# Designing a minibinder against YjcQ

The target is the YjcQ protein from Clostridia, or possibly one domain of it. Its site is a mostly helical surface, which a 94-residue minibinder meets through its first and fourth helices.

Target sequence: MAINKLKVMLSFMREINDGNMPSAADYGITNREFWEIIDACQDEGLIKGARFSRGGQGNPILMAFLDGVTLTVKGLEYLDEHSAAMRAYKGLKELRDWLPF

Starting binder: SNRLLTRTGKEAVLIFLDGLIELLKGSPQRKRFQPIISAAQKFAAKLRNEPVTIRELKEFKAELTRLEKKYIDNKQVVKKIVKGLQDVIDEIES

Computed backbone of the complex, before any changes:
Amino acid sequence: MAINKLKVMLSFMREINDGNMPSAADYGITNREFWEIIDACQDEGLIKGARFSRGGQGNPILMAFLDGVTLTVKGLEYLDEHSAAMRAYKGLKELRDWLPF
Amino acid sequence: SNRLLTRTGKEAVLIFLDGLIELLKGSPQRKRFQPIISAAQKFAAKLRNEPVTIRELKEFKAELTRLEKKYIDNKQVVKKIVKGLQDVIDEIES
Repeated sequence: MAINKLKVMLSFMREINDGNMPSAADYGITNREFWEIIDACQDEGLIKGARFSRGGQGNPILMAFLDGVTLTVKGLEYLDEHSAAMRAYKGLKELRDWLPF
Repeated sequence: SNRLLTRTGKEAVLIFLDGLIELLKGSPQRKRFQPIISAAQKFAAKLRNEPVTIRELKEFKAELTRLEKKYIDNKQVVKKIVKGLQDVIDEIES
């Protein structure tokens, strides 16, 4: 989970920075998994403007409102610091896609 | 450069090596890739346990390049592996 979470976080943040809004389907995960990752990303101060509904304390996220999400200064610095990690994920994707079986 | 890899630099290389090891171990040709798997596992352990310089990282890439000559049928796969690692190194140095 930690490696998959970082991959989704970095990709999401990059897409937001590029003016796009990715979906959970883009990452092959459920909406719940996706929204919890975004919520955690916001809790770390990397993004702002996400709003969530849980229907009660401790409940899973039921709905997310992401249209106002932007990166914070900390989020931009985080992307810059992890540019090599993003390159590593890209290289692995290319290997996986290219490998003959 | 002889400078030490930063925490995020080490993390990036470990992401690549751990993912590479997983991909190669999952291949029907796993035994053919064993020299690369073993080299990657050894270097990943080094990254986890001790300070590592950019020079040492480049020496590891050179080791993979030398291993490339052992692969007739899969030579292009190994070239792709070395290229992926080089792209990470380039980003670390930028």

All structures here are computer models, and all effects on binding are predicted from them rather than measured. Each trial makes substitutions in the template, the best binder so far, and these carry forward only where stated.

Trial 1. Binder E91 hydrogen-bonds to target S83, touches A84 and forms a salt bridge with R87. What does E91Q do? Result: The modelled interface deteriorates. Glutamine keeps the hydrogen bond and packing but loses the salt bridge, though that need not be the cause.

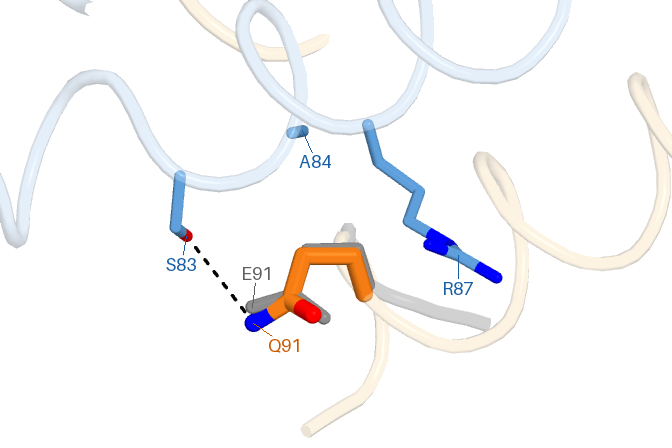
E91Q beside target S83, A84 and R87, with the old side chain gray, the new one orange and target residues blue. Dashes in these pictures mark polar contacts in a single prediction; the text counts only contacts that most of the models share.

Trial 2. What if E91R reverses the charge facing target R87? Result: The substitution is predicted to be neutral. Arginine keeps the same neighbors, and binder L23 gains target L95. The salt bridge disappears here too, so its loss alone cannot explain trial 1.

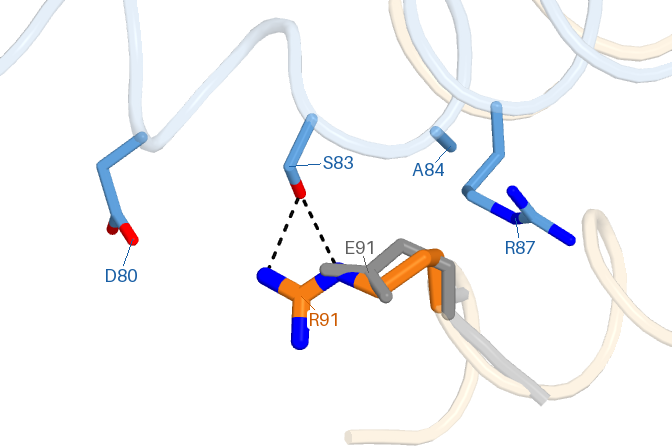
E91R beside target D80, S83, A84 and R87.

Trial 3. Binder E11 hydrogen-bonds to target H82, while V77 and I81 cover target L95, W98 and L99. How do E11L, V77L and I81V fare? Result: They come out behind in the prediction. L11 meets target L6 without the hydrogen bond, and L77 loses target L99. Target K7 pairs with binder D18 but nears the similarly charged binder R48. Either loss, or that repulsion, may contribute.

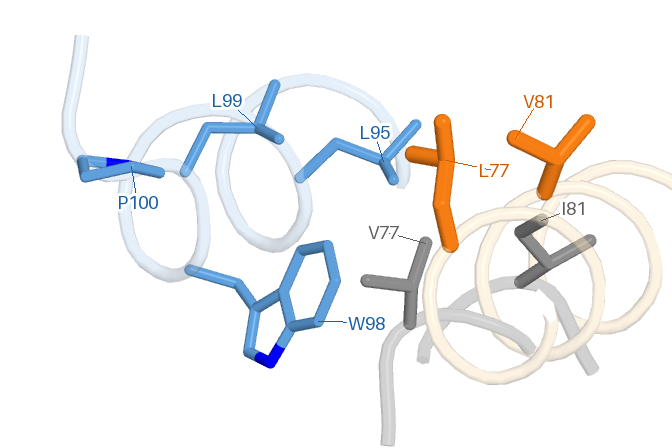
V77L and I81V beside target L95, W98 and L99.

Trial 4. Binder F16 rests against target A88, G91, L92 and L95; L20 grazes the last two, and I81 touches the last. What follows from F16S, L20M and I81V? Result: This is a far poorer predicted binder, with no reliable placement on the target. Shrinking two hydrophobic side chains may remove too much packing.

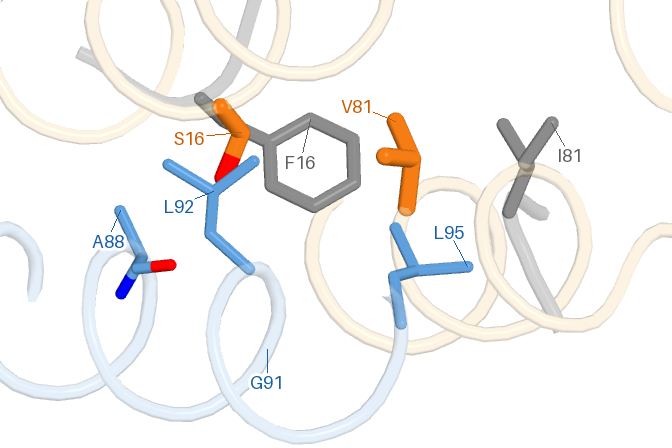
F16S and I81V, overlaid on the earlier pose, beside target A88, G91, L92 and L95.

Trial 5. Binder T8 hydrogen-bonds to the target's E81 backbone and touches H82. What if T8R joins F16Y and E91S, at the positions facing target L92 and R87? Result: The combination is predicted to weaken binding. R8 forms a salt bridge with target E81, but Y16 loses target L95 and S91 loses target R87. The lost packing may outweigh the gain.

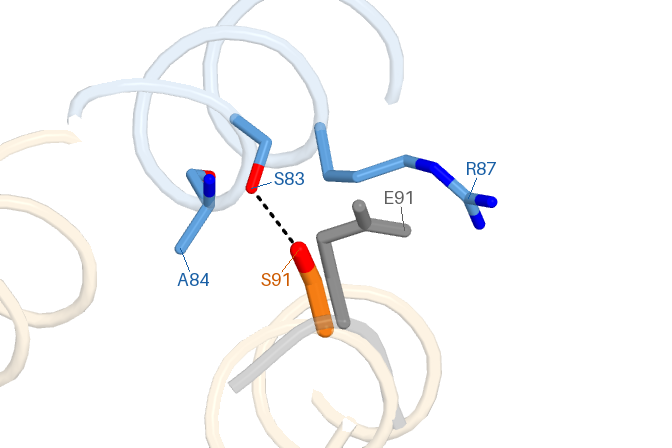
E91S beside target S83, A84 and R87.

Trial 6. Binder A12 sits against target A84 and A85, F16 against the patch around target L92, and L23 against target R96. What about A12V, F16L and L23Y? Result: The modelled interface deteriorates sharply. No dependable pose emerges, so contacts cannot identify the cause.

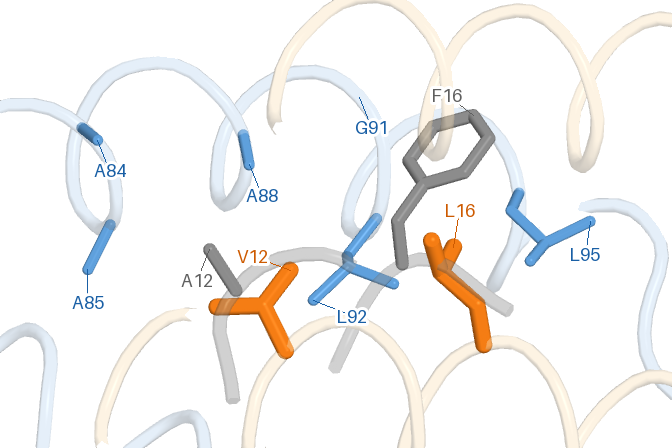
F16L and A12V beside target A84, A85, A88 and L92.

Trial 7. Binder E11 bonds to target H82, loop residue P28 brushes target F101, and K80 lies against target L95 and W98. How do E11L, P28A and K80R compare? Result: They are predicted to be deleterious. L11 reaches target L6, K7 and L10, A28 has no steady contact, and R80 keeps only target W98. The new packing may not repay the lost contacts.

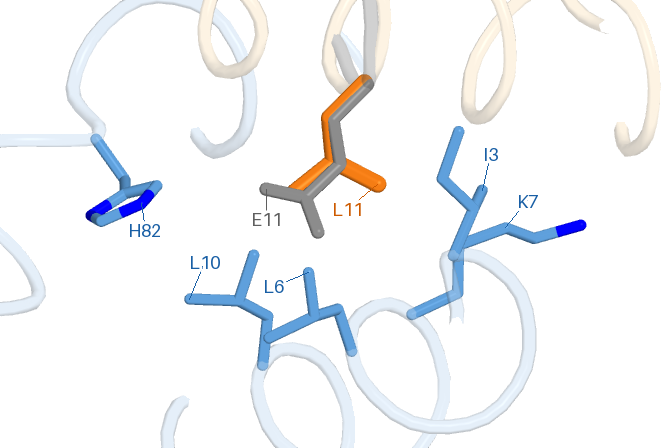
E11L beside target L6, K7, L10 and H82, with the old binder overlaid on the new pose.

Trial 8. Binder A12, I15 and V88 together cover target A84, A85, R87, A88 and Y89. What happens with A12K, I15V and V88L? Result: The variant falls far behind in the prediction and cannot be placed with confidence. Larger side chains may crowd the target helix, though no substitution is isolated.

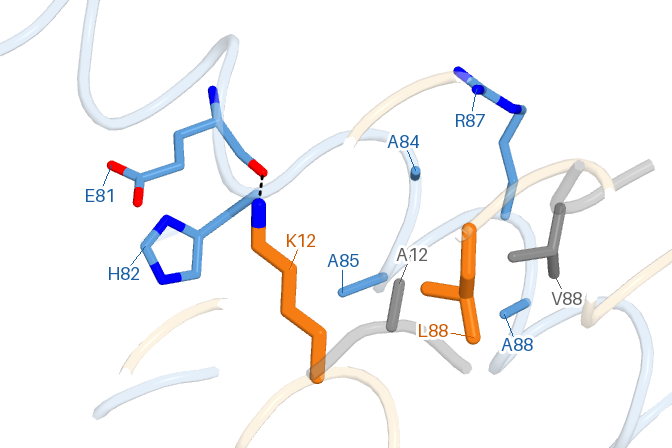
V88L and A12K beside target A84, A85, R87 and A88.

Trial 9. Binder A12 faces target A84 and A85, K80 faces target L95 and W98, and E91 pairs with target R87. What do A12N, K80I and E91Q do? Result: The modelled interface improves, and all three enter the template. The pose shifts: N12 hydrogen-bonds to the target's E81 backbone, I80 touches target L95, and Q91 bonds to target S83 and the D80 and A84 backbones. These amide bonds may favor the new seating. E91Q alone is deleterious, so its effect may depend on its companions.

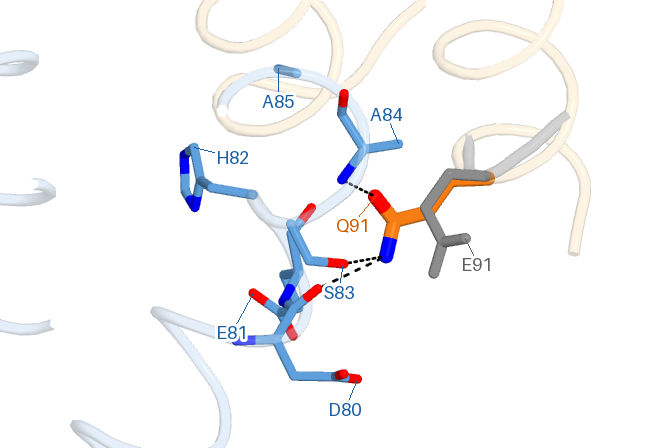
E91Q beside target D80, S83 and A84, with the old binder overlaid on the new pose.

Trial 10. Binder G19 only skims target K7, Y89 and L92. What does G19Y change? Result: It is predicted to weaken binding greatly. Tyrosine reaches target Y89, L92 and K93, but binder I15 loses target I3, M86 and Y89. The ring probably wedges the helices apart.

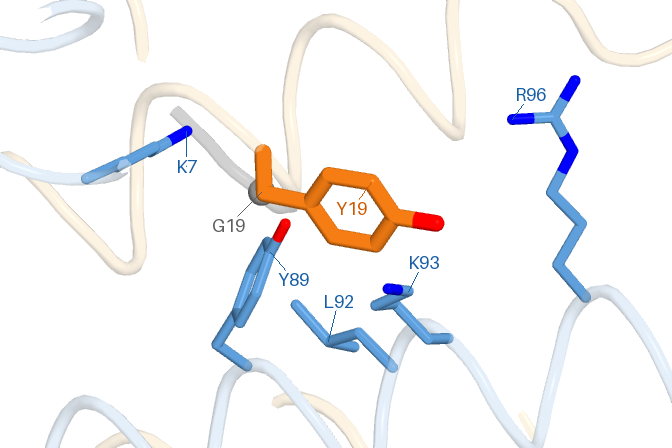
G19Y beside target Y89, L92 and K93.

Trial 11. Binder G84, in helix 4, makes faint contact with target A88. How does G84L fare? Result: It gives a better predicted binder and joins the template. Leucine settles against target A88, G91 and L92, apparently filling a gap, although binder F16 loses target A88. Binder R7 and E22 gain salt bridges with target E44 and K7, with E22 leaving target R96.

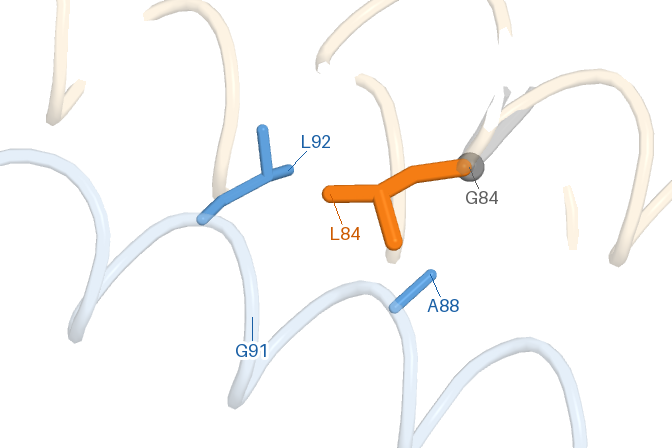
G84L beside target A88, G91 and L92.

Trial 12. Binder T8 now touches target E81 and H82, F16 touches target L92, and I81 grazes target L92 and L95. What comes of T8F, F16W and I81L? Result: The set is predicted to be deleterious. F8 adds target Y78, W16 keeps target L92 and L81 meets target L95, but binder I15 loses target M86. Extra bulk may disturb the fit of helix 1.

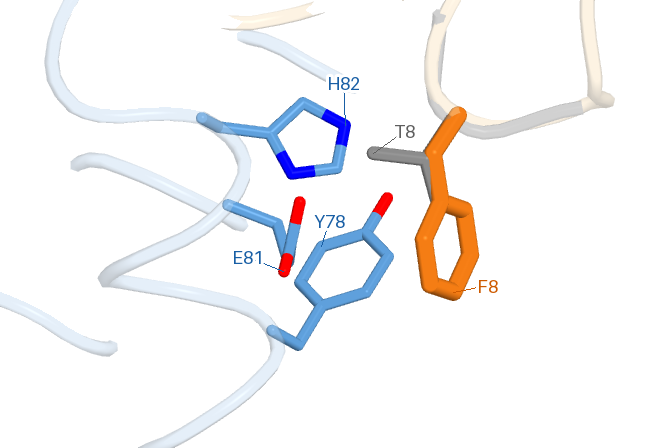
T8F beside target Y78, E81 and H82.

Trial 13. What if F16I alone replaces the ring touching target L92? Result: The prediction is essentially unchanged. Isoleucine meets target A88 instead, and binder L24 gains target F101. The ring seems dispensable here, perhaps because binder L84 also covers target L92.

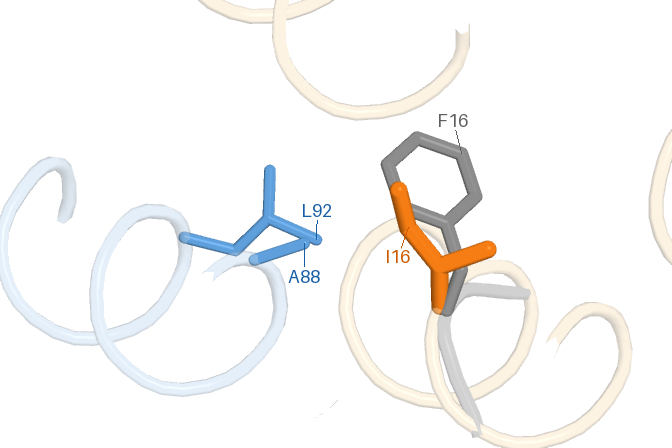
F16I beside target A88 and L92.

Trial 14. Binder E11 hydrogen-bonds to target Y78 and H82, L14 brushes target I3, and L23 contacts target L95, R96 and F101. How do E11K, L14R and L23P fare? Result: They come out far behind in the prediction, with no trustworthy pose. Proline may disrupt helix 1, and the added positive charges may repel target K7.

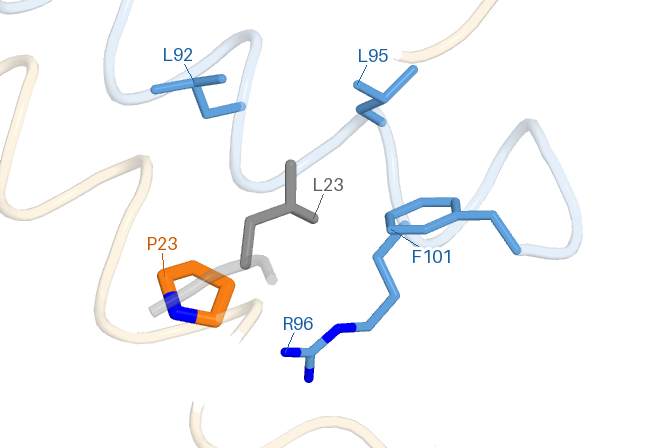
L23P, overlaid on the earlier pose, beside target L95, R96 and F101.

Trial 15. Binder E11 and N12 supply hydrogen bonds around target H82, while I80 touches target L95. What about E11D, N12G and I80K? Result: The modelled interface deteriorates greatly. K80 keeps target L95, but D11 and G12 lose those hydrogen bonds, and the salt bridges from binder R7 and E22 vanish. The smaller residues probably lack the necessary reach.

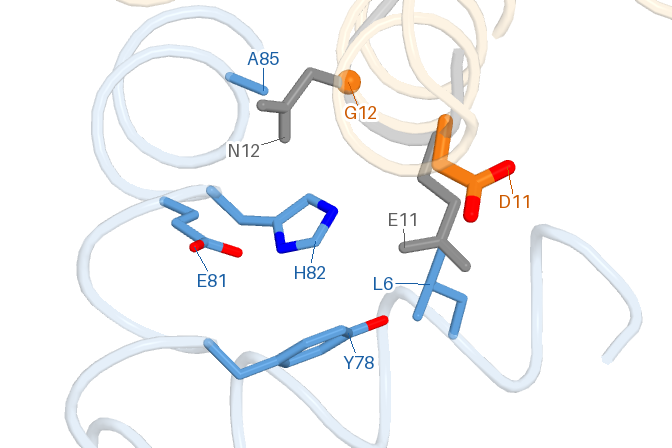
E11D and N12G beside target Y78, E81 and H82.

Trial 16. What does I80M do at the contact with target L95? Result: It is predicted to be neutral. Methionine retains that contact amid small rearrangements elsewhere, suggesting that either hydrophobic side chain serves.

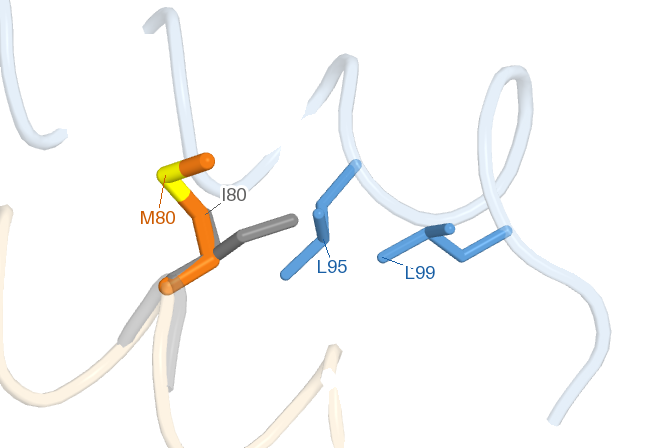
I80M beside target L95 and L99.

Trial 17. Binder I15 nestles among target I3, L6, A85, M86 and Y89, I80 touches target L95, and Q91 bonds around target S83. What follows from I15W, I80L and Q91M? Result: This is a much poorer predicted binder, without a credible pose. Tryptophan may overfill its pocket, and methionine cannot replace glutamine's hydrogen bonds.

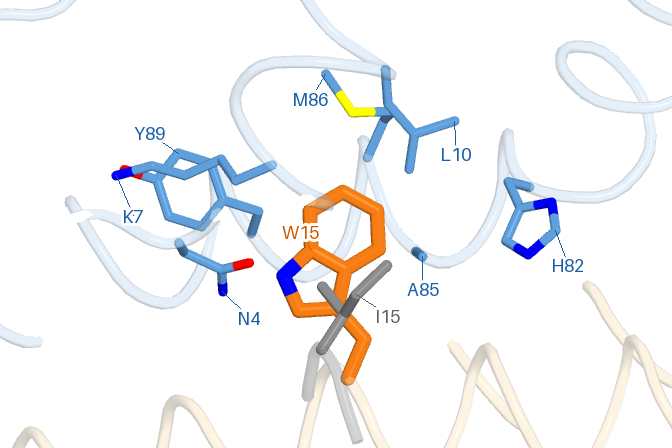
I15W beside target K7, A85, M86 and Y89.

The best design is the template from trial 11, carrying A12N, K80I, G84L and E91Q, and it is a far better predicted binder than the start.

Final binder: SNRLLTRTGKENVLIFLDGLIELLKGSPQRKRFQPIISAAQKFAAKLRNEPVTIRELKEFKAELTRLEKKYIDNKQVVKIIVKLLQDVIDQIES

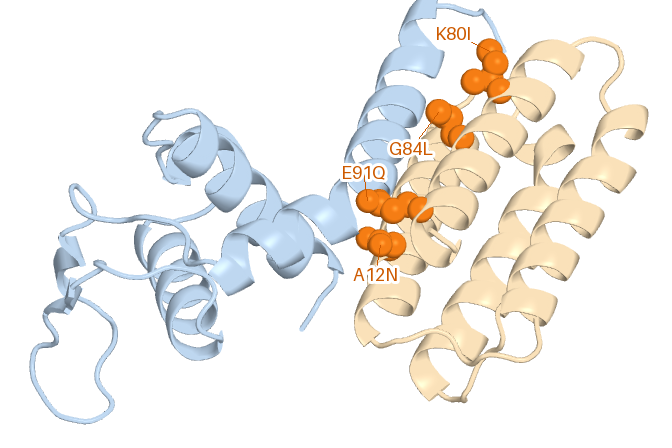
The final complex, with the target pale blue, the binder pale orange and the substituted side chains as orange spheres.

The predictions favor a hydrophobic center with polar edges. Binder I15 fits among target I3, L6, A85, M86 and Y89, while binder L84, the only substitution shown to help alone, covers target A88, G91 and L92. Binder L23, V77 and I80 extend the packing toward target L95 and F101. Position 16 accepts phenylalanine or isoleucine, and position 80 isoleucine or methionine.

At the edges, the favored design uses binder E11, N12 and Q91 to hydrogen-bond to the target from Y78 to A84, and binder R7, D18 and E22 to complement target E44 and K7. The predictions disfavor a bulky ring at binder position 19. Less certainly, since these substitutions come in groups, they argue against shortening the polar residues at 11 and 12, leucine or lysine at 11, resizing I15, and proline in helix 1.